Binder design review: an actinomycete ABC transporter domain-containing protein

The site on this target, an ABC transporter domain-containing protein from Actinomycetes, posed a problem of mixed chemistry. Lysines, arginines and histidines lay among prolines and other nonpolar residues, spread over helices, loops and a little strand. A binder had to cover the nonpolar surface without leaving charged or polar groups stripped of water and unpaired.

Target sequence: MTDNQPTSPKRRCSLQATGIHAGYKDGEDILSGVDLHARAGEVTTLIGPNGCGKSTLLKTLSKILAPRQGSVMVGEADLHAMNAKEAAQQVALLPQHPVAPDGLRVGELVARGRHPYQGRMRGLSPTDREIIAQACEATEIVDFLDRDIASLSGGQRQRVWLALALAQDTPVLLLDEPTTFLDPAHAMSMLELARAQARAGKTVVVVLHDLMLAGHYSDSMVVMKAGDIIARGAPKQALAPKVLAQAYGIEAEAWDDPLGDAPIIVPRRVLPSDN

The starting design was a minibinder of 65 residues: MKFKDIDDLIEKVEKLSDEEILAHKDDIIKQMGKHADDVEFFFDQGALLGGEKENFINFLEQLKK

Folding the sequences together gives this model.
């Protein structure tokens, strides 16, 4: 019998999707042979218009949706060959619209991030408590632990959800539009936390629609359209005017930022659609 | 809610809203037998917490394999 215990939670692992075909039930493929390589220590950001397959790709990267063809590798391990508990030790997801069960306090919710490491006798080990404490400190929610999730502001709730994902202590962290409902300060703070996780060695993949935030916080970007990847690279390449026209149907300029490496995107107009 | 097997559960879940599925979480887990821990983990991982019934259906399809 082979030991199929997941890899150590502290190891650095790239995320490699190869030839991904995916769709829902009896529908057509939404993804048609997609390749993605996200490196440990970096933030890789997915952008593209609504309906282009970003969420579907993220679901295949988190084992929520099995690909029809292709593979997803975390380091050398095939994610979709694992059971759900093993996969949850490799990949943590902050979903687009997280919802808490009624009546949970913040601390109780975050502690659920340790569930993948617990046997039938549910109890927090000293290691679990340390990991939970670190997640709460990193997200600055220690003062909220006794509060009901419903009593928090939107920005505070997002930090709590990130803490839950961090408590899983996985080499791969996926964030699905983590800034959509936040004012600018909270949005930047969330992406700074995500980048800090990458700098600590995690592989971080983020779905964003704000081009300026994506450019500023990403080491690498991937641009999707109609179930395919149409551009990839550093922000300057991925946010090139021709790419934005192809992906979003807009005319935009890319200006140099004298203080940073990401371009300043100046939108000019919507281009005529082909119908 | 009651169901006979995973196929029956999927058929019933397709008719429910995301909120109704979450409301039945404990009943579903209690009936899943050997899959109970995996289903509880699915809910804890937060995939359905994003309110997407199709994620749960896809997960249930994977359990049949």

Every structure and binding outcome described here came from prediction, and nothing was measured. Each design was made from the best one so far, called the reference, and compared with it. Replacements always refer to the binder. The first reference was the starting design, which the modelling could not place on the target with confidence.

Design 1. E14D+E40R+Q45N shortened an acid in binder helix 1, and reversed a charge and shortened an amide in helix 3. With the reference unplaced, none of the old residues had a known partner. Carrying these replacements, the binder was predicted to bind less well than the reference, and they were dropped. It still had no dependable position. An added arginine may have been unwelcome near a basic surface, but its effect could not be separated from the others.

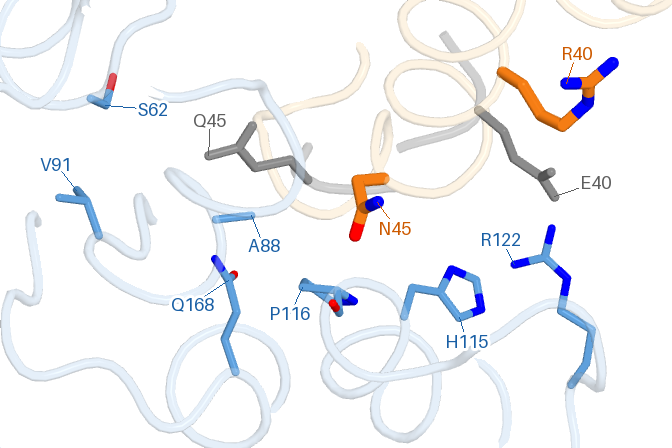
Q45N and E40R with target A88, H115, P116, R122 and Q168; in all close-ups the old side chain is gray, the new one orange and the target's residues blue. These views use one predicted model apiece and draw its polar contacts as dashes; the text follows the consensus of the predictions, so the two can differ.

Design 2. D37V+L49I+N55H placed two beta-branched side chains in helix 3 and an imidazole in helix 4, at positions with no established contacts. The combination appeared to impair predicted binding and was not kept. The placement remained uncertain. Valine and isoleucine generally suit helices less well than leucine does, but no contact explained the loss.

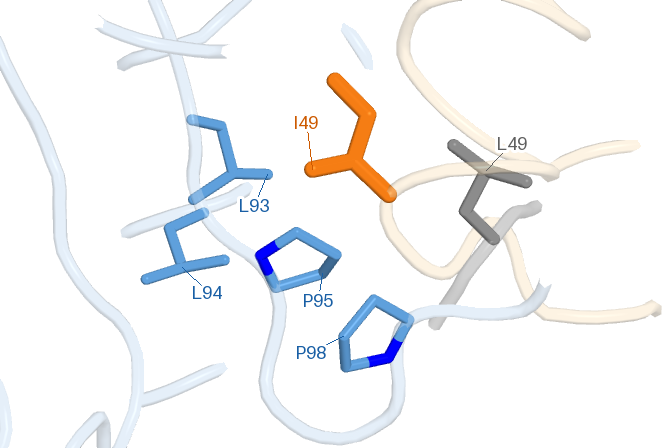
L49I with target L93, L94, P95 and P98, the old binder laid onto the new pose.

Design 3. L49I alone moved the branch point of a helix 3 side chain that had no assigned partner, preserving its size and nonpolar character. With it applied, binding was expected to stay about the same, and the reference stood. No reliable complex emerged. The result suggested that the loss in design 2 involved D37V, N55H or their combination with L49I.

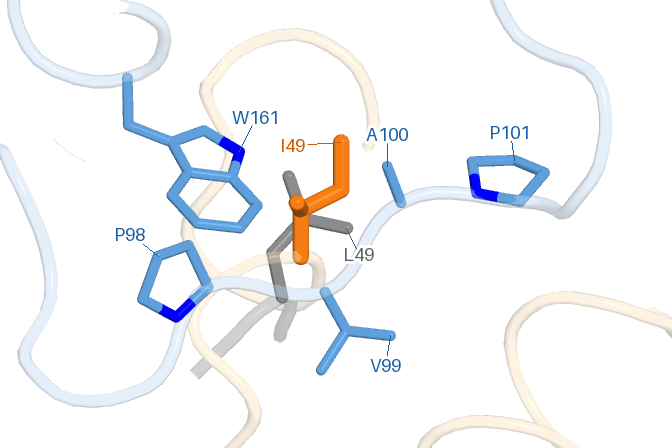
L49I with target P98, V99, A100, P101 and W161.

Design 4. A47L+L49A+E52L shifted bulk from position 49 to 47 in helix 3 and replaced an acid in helix 4 with leucine. What the old residues touched was unknown. The binder carrying them was weaker than the reference in prediction, so they were set aside. Its position was again unresolved, leaving no structural account of the loss.

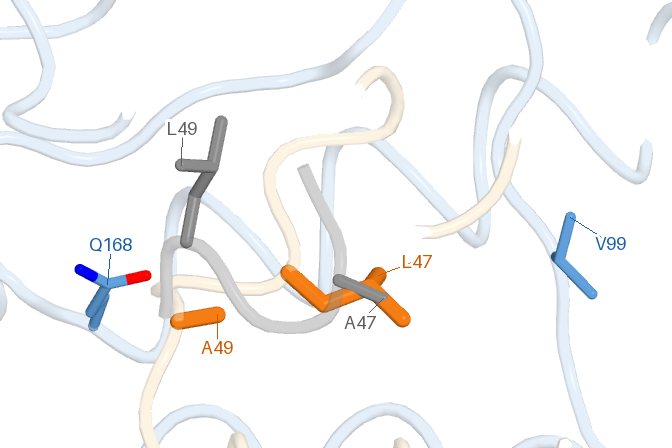
L49A and A47L with target V99 and Q168, the old binder laid onto the new pose.

Design 5. E54F exchanged a helix 4 glutamate, with no contact yet defined, for an aromatic ring. It appeared to reduce predicted binding and was discarded. The phenylalanine could not be located reliably against the target. Removing a negative charge may have cost some attraction to the basic site.

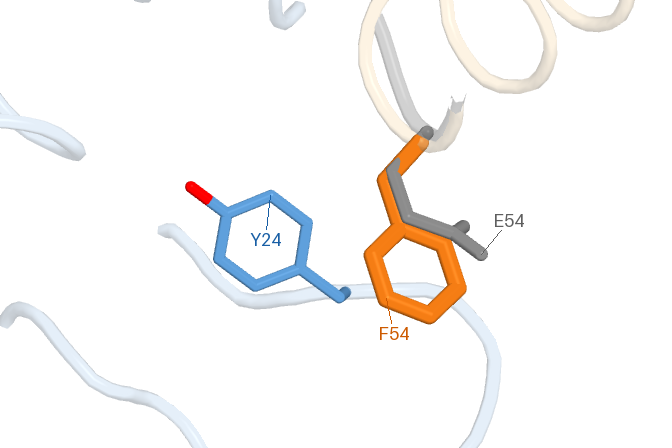
E54F with target Y24.

Design 6. D44Q turned a helix 3 aspartate, also without a known partner, into a longer, neutral amide. With this replacement, the hold on the target was expected to weaken, and D44 stayed. The complex remained ill defined, so the loss of charge was only a plausible cause.

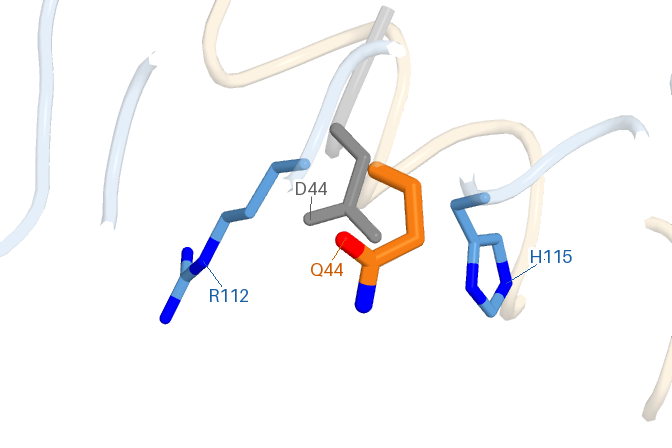
D44Q with target R112 and H115.

Design 7. F41H substituted a smaller, more polar ring for a helix 3 phenylalanine whose contacts were undetermined. Carrying it, the binder fell below the reference in predicted binding, and F41 was retained. The histidine had no trustworthy contacts either. Its ring offered less nonpolar surface and would cost more to remove from water, which may have mattered.

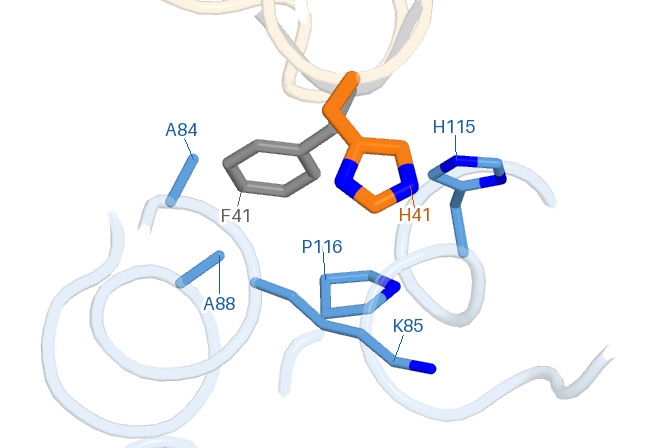
F41H with target A84, K85, A88, H115 and P116.

Design 8. D37L+E40Q+E52K removed two acids from helix 3 and reversed a charge in helix 4, none with an identified partner. The set appeared to impair computed binding and was not carried forward. The binder was still unplaced. Its more positive charge may have suited the site poorly, though no single replacement could be blamed.

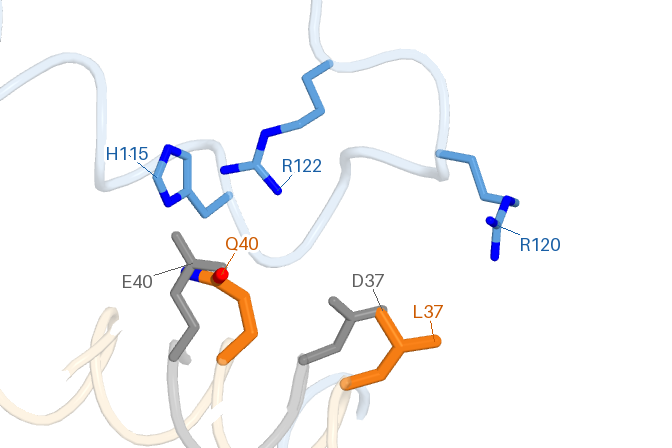
E40Q and D37L with target H115, R120 and R122.

Design 9. Q45F replaced a helix 3 glutamine, which had no dependable contacts, with phenylalanine. With it applied, binding was predicted to strengthen greatly, and this design became the reference. The binder now took a well-defined position, with F45 lying against target R112, H115, P116 and Q168. A rigid nonpolar ring could cover the proline and the flat or aliphatic parts of the polar side chains without needing hydrogen bonds of its own. It probably supplied an anchor that the flexible glutamine had not.

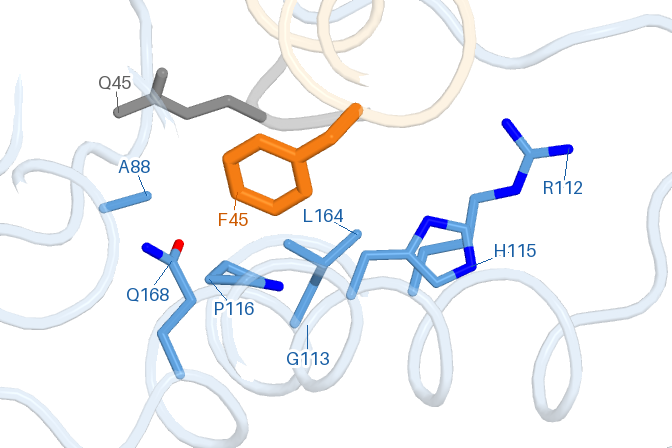
Q45F with target A88, R112, G113, H115, P116, L164 and Q168.

Design 10. A47G removed the methyl group of a helix 3 alanine that only grazed target V99. Carrying it, the binder was predicted to be far weaker than the reference, and A47 stayed. The glycine made no lasting contact, and the binder shifted. Binder E14 lost its salt bridge with target K25, and the backbone of binder D44 lost its hydrogen bond to target R112. The main-chain hydrogen bond with target V99 passed from binder L48 to L49, while D44 gained a hydrogen bond to target H115. So slight a contact seemed unlikely to explain the loss, and glycine more probably loosened the helix that aligned these neighbors.

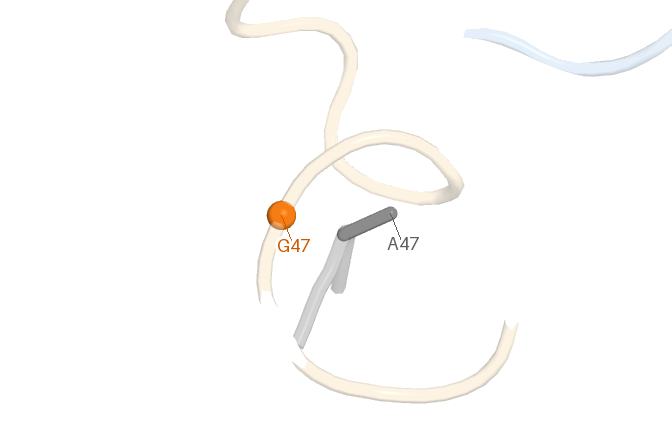
A47G, the old binder laid onto the new pose, with no target residue near enough to be drawn.

Design 11. E40D+D44E+L49Q altered three positions in helix 3. Binder E40 had no persistent partner, D44 formed a salt bridge with target R122 and a hydrogen bond from its backbone to R112, and L49 rested on target P95. The combination appeared to impair predicted binding severely and was dropped. The binder no longer had a reliable placement. Each replacement was modest, but together they may have disturbed both the charge pairing and the nonpolar packing along the helix.

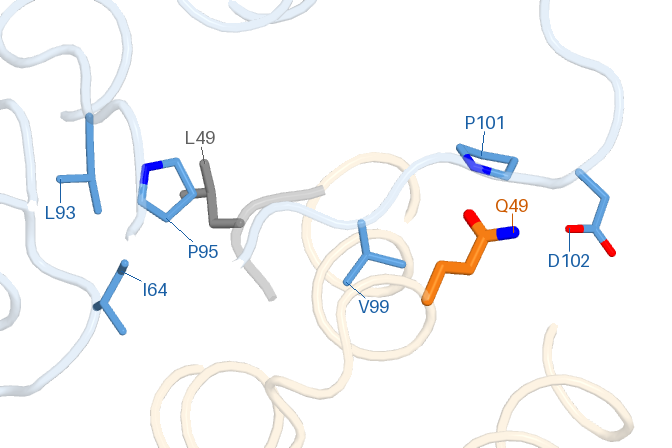
L49Q with target I64, L93, P95, V99, P101 and D102, the variant laid onto the earlier design's pose.

Design 12. E14K+H24N+L49Q spanned binder helices 1, 2 and 3. Binder E14 had paired with target K25, H24 had made no regular contact, and L49 had lain on target P95. With these applied, binding was expected to persist about unchanged, and the reference was kept. Neither K14 nor N24 engaged the target steadily, while Q49 packed against target I64 and P95, presumably through its methylene groups. Unless the effects cancelled, the K25 salt bridge was dispensable and L49Q alone had not caused the loss in design 11.

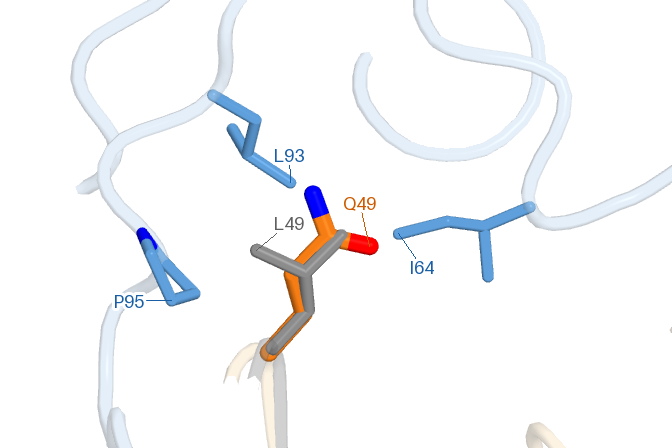
L49Q with target I64, L93 and P95.

Design 13. E40D+G46I+E52L shortened an acid and added a side chain in helix 3, and made a helix 4 position nonpolar. None of the old residues had touched the target consistently. Carrying all three, the binder improved on the reference in predicted binding and took its place. Binder D40 formed a salt bridge with target R122, I46 brushed target I64 and A84, and L52 made no steady contact. Binder F59 stopped packing against target A84. The shorter acid may have met R122 more favorably, and replacing glycine may have steadied helix 3, but the credit belonged to the set as a whole.

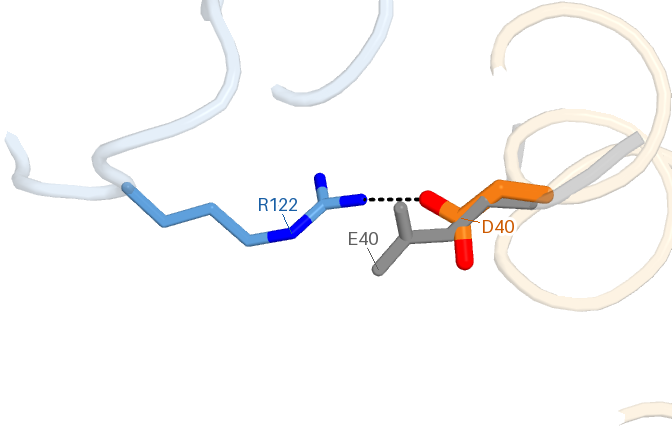
E40D with target R122.

Design 14. D44E lengthened a helix 3 acid that had made a salt bridge with target R122, a hydrogen bond to H115 and, through its backbone, another to R112. It appeared to have little effect on predicted binding, and D44 was retained. E44 kept the backbone bond and formed a salt bridge with R112, giving up the H115 and R122 contacts. An acid of either length could evidently find an arginine, which fitted the poorer result for neutral D44Q. With each of its replacements now tolerated in another setting, the loss in design 11 seemed to depend on their combination or on the reference then in use.

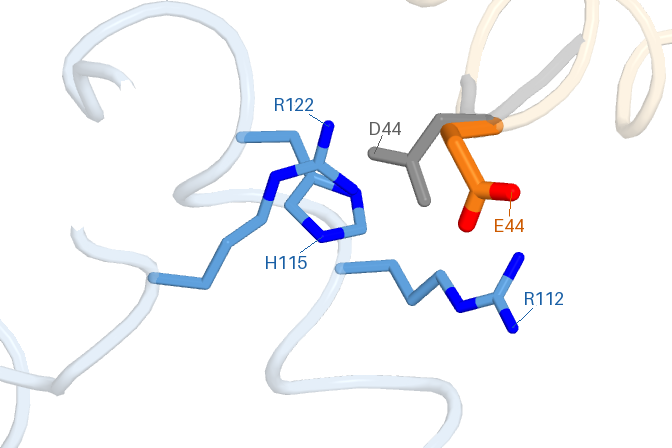
D44E with target R112, H115 and R122.

Design 15. F41N put a small amide in place of the helix 3 ring that packed against target A84, K85, H115 and P116. With it applied, binding was expected to weaken sharply, and it was rejected. The binder lost its defined position. Asparagine probably could not cover this largely nonpolar patch. Together with F41H, this suggested that the position needed both bulk and low polarity.

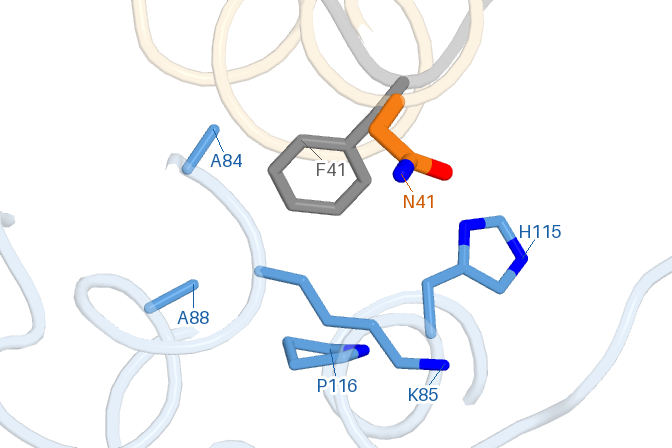
F41N with target A84, K85, A88, H115 and P116.

Design 16. D38E+F41L+F45N lengthened a helix 3 acid that had no steady partner and replaced two rings. Binder F41 had covered target A84, K85, H115 and P116, while F45 had covered R112, H115, P116 and Q168. Carrying this set, the binder was predicted to be far weaker than the reference, which stood. No dependable complex remained. Losing both rings around H115 and P116 was the likely cause, although the design could not show whether leucine alone would have served at position 41.

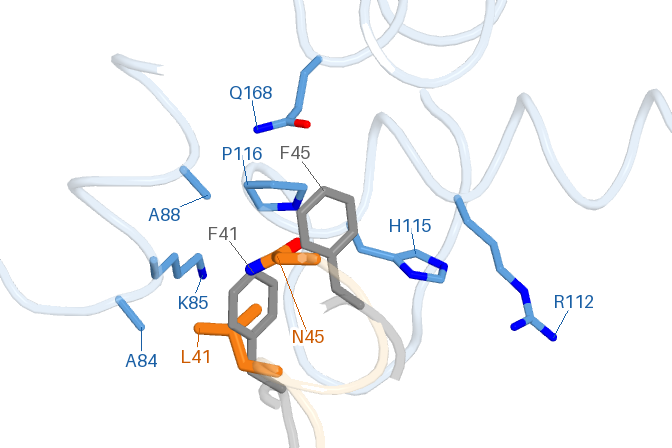
F41L and F45N with target A84, K85, A88, R112, H115, P116 and Q168.

The best design overall was design 13, which carried E40D+Q45F+G46I+E52L. It had a confidently modelled interface and was predicted to bind far better than the starting design.

Its sequence was: MKFKDIDDLIEKVEKLSDEEILAHKDDIIKQMGKHADDVDFFFDFIALLGGLKENFINFLEQLKK

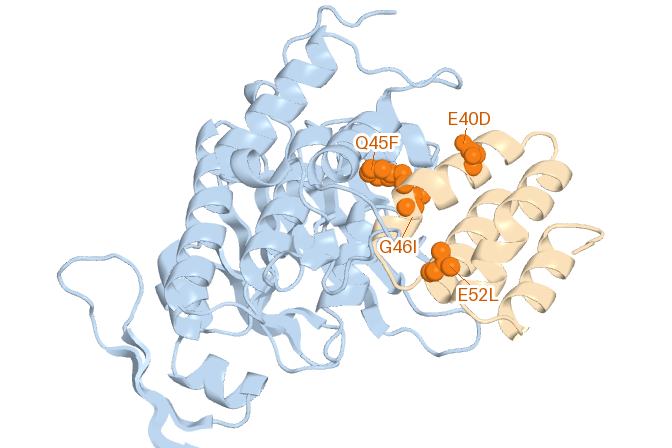
The whole final complex, with the target pale blue, the binder pale orange and the side chains that differ from the start shown as orange spheres.

The predictions favored an interface centered on binder helix 3, with phenylalanines at 41 and 45, one turn apart, sharing target H115 and P116. Beside them they favored acids: D40 facing target R122, and either aspartate or glutamate at 44, within reach of R122 or R112. Binder L48 packed against target P101, L109, R112 and W161 and made a main-chain hydrogen bond with V99, though it was never replaced and its importance went untested. Position 49, against target I64 and P95, appeared to accept leucine or glutamine.

Helix 4 extended the modelled interface. Binder E54 lay against target Y24 and paired with K59, which in hindsight fitted the loss with E54F. Binder N55 rested on target I64, and Q62 hydrogen-bonded to the target's K63–I64 loop and packed against A66. The salt bridge from binder E14 to target K25 seemed optional. The predictions argued against smaller or polar side chains at 41 and 45, glycine at 47 and, more tentatively, removing the acids at 44 and 54.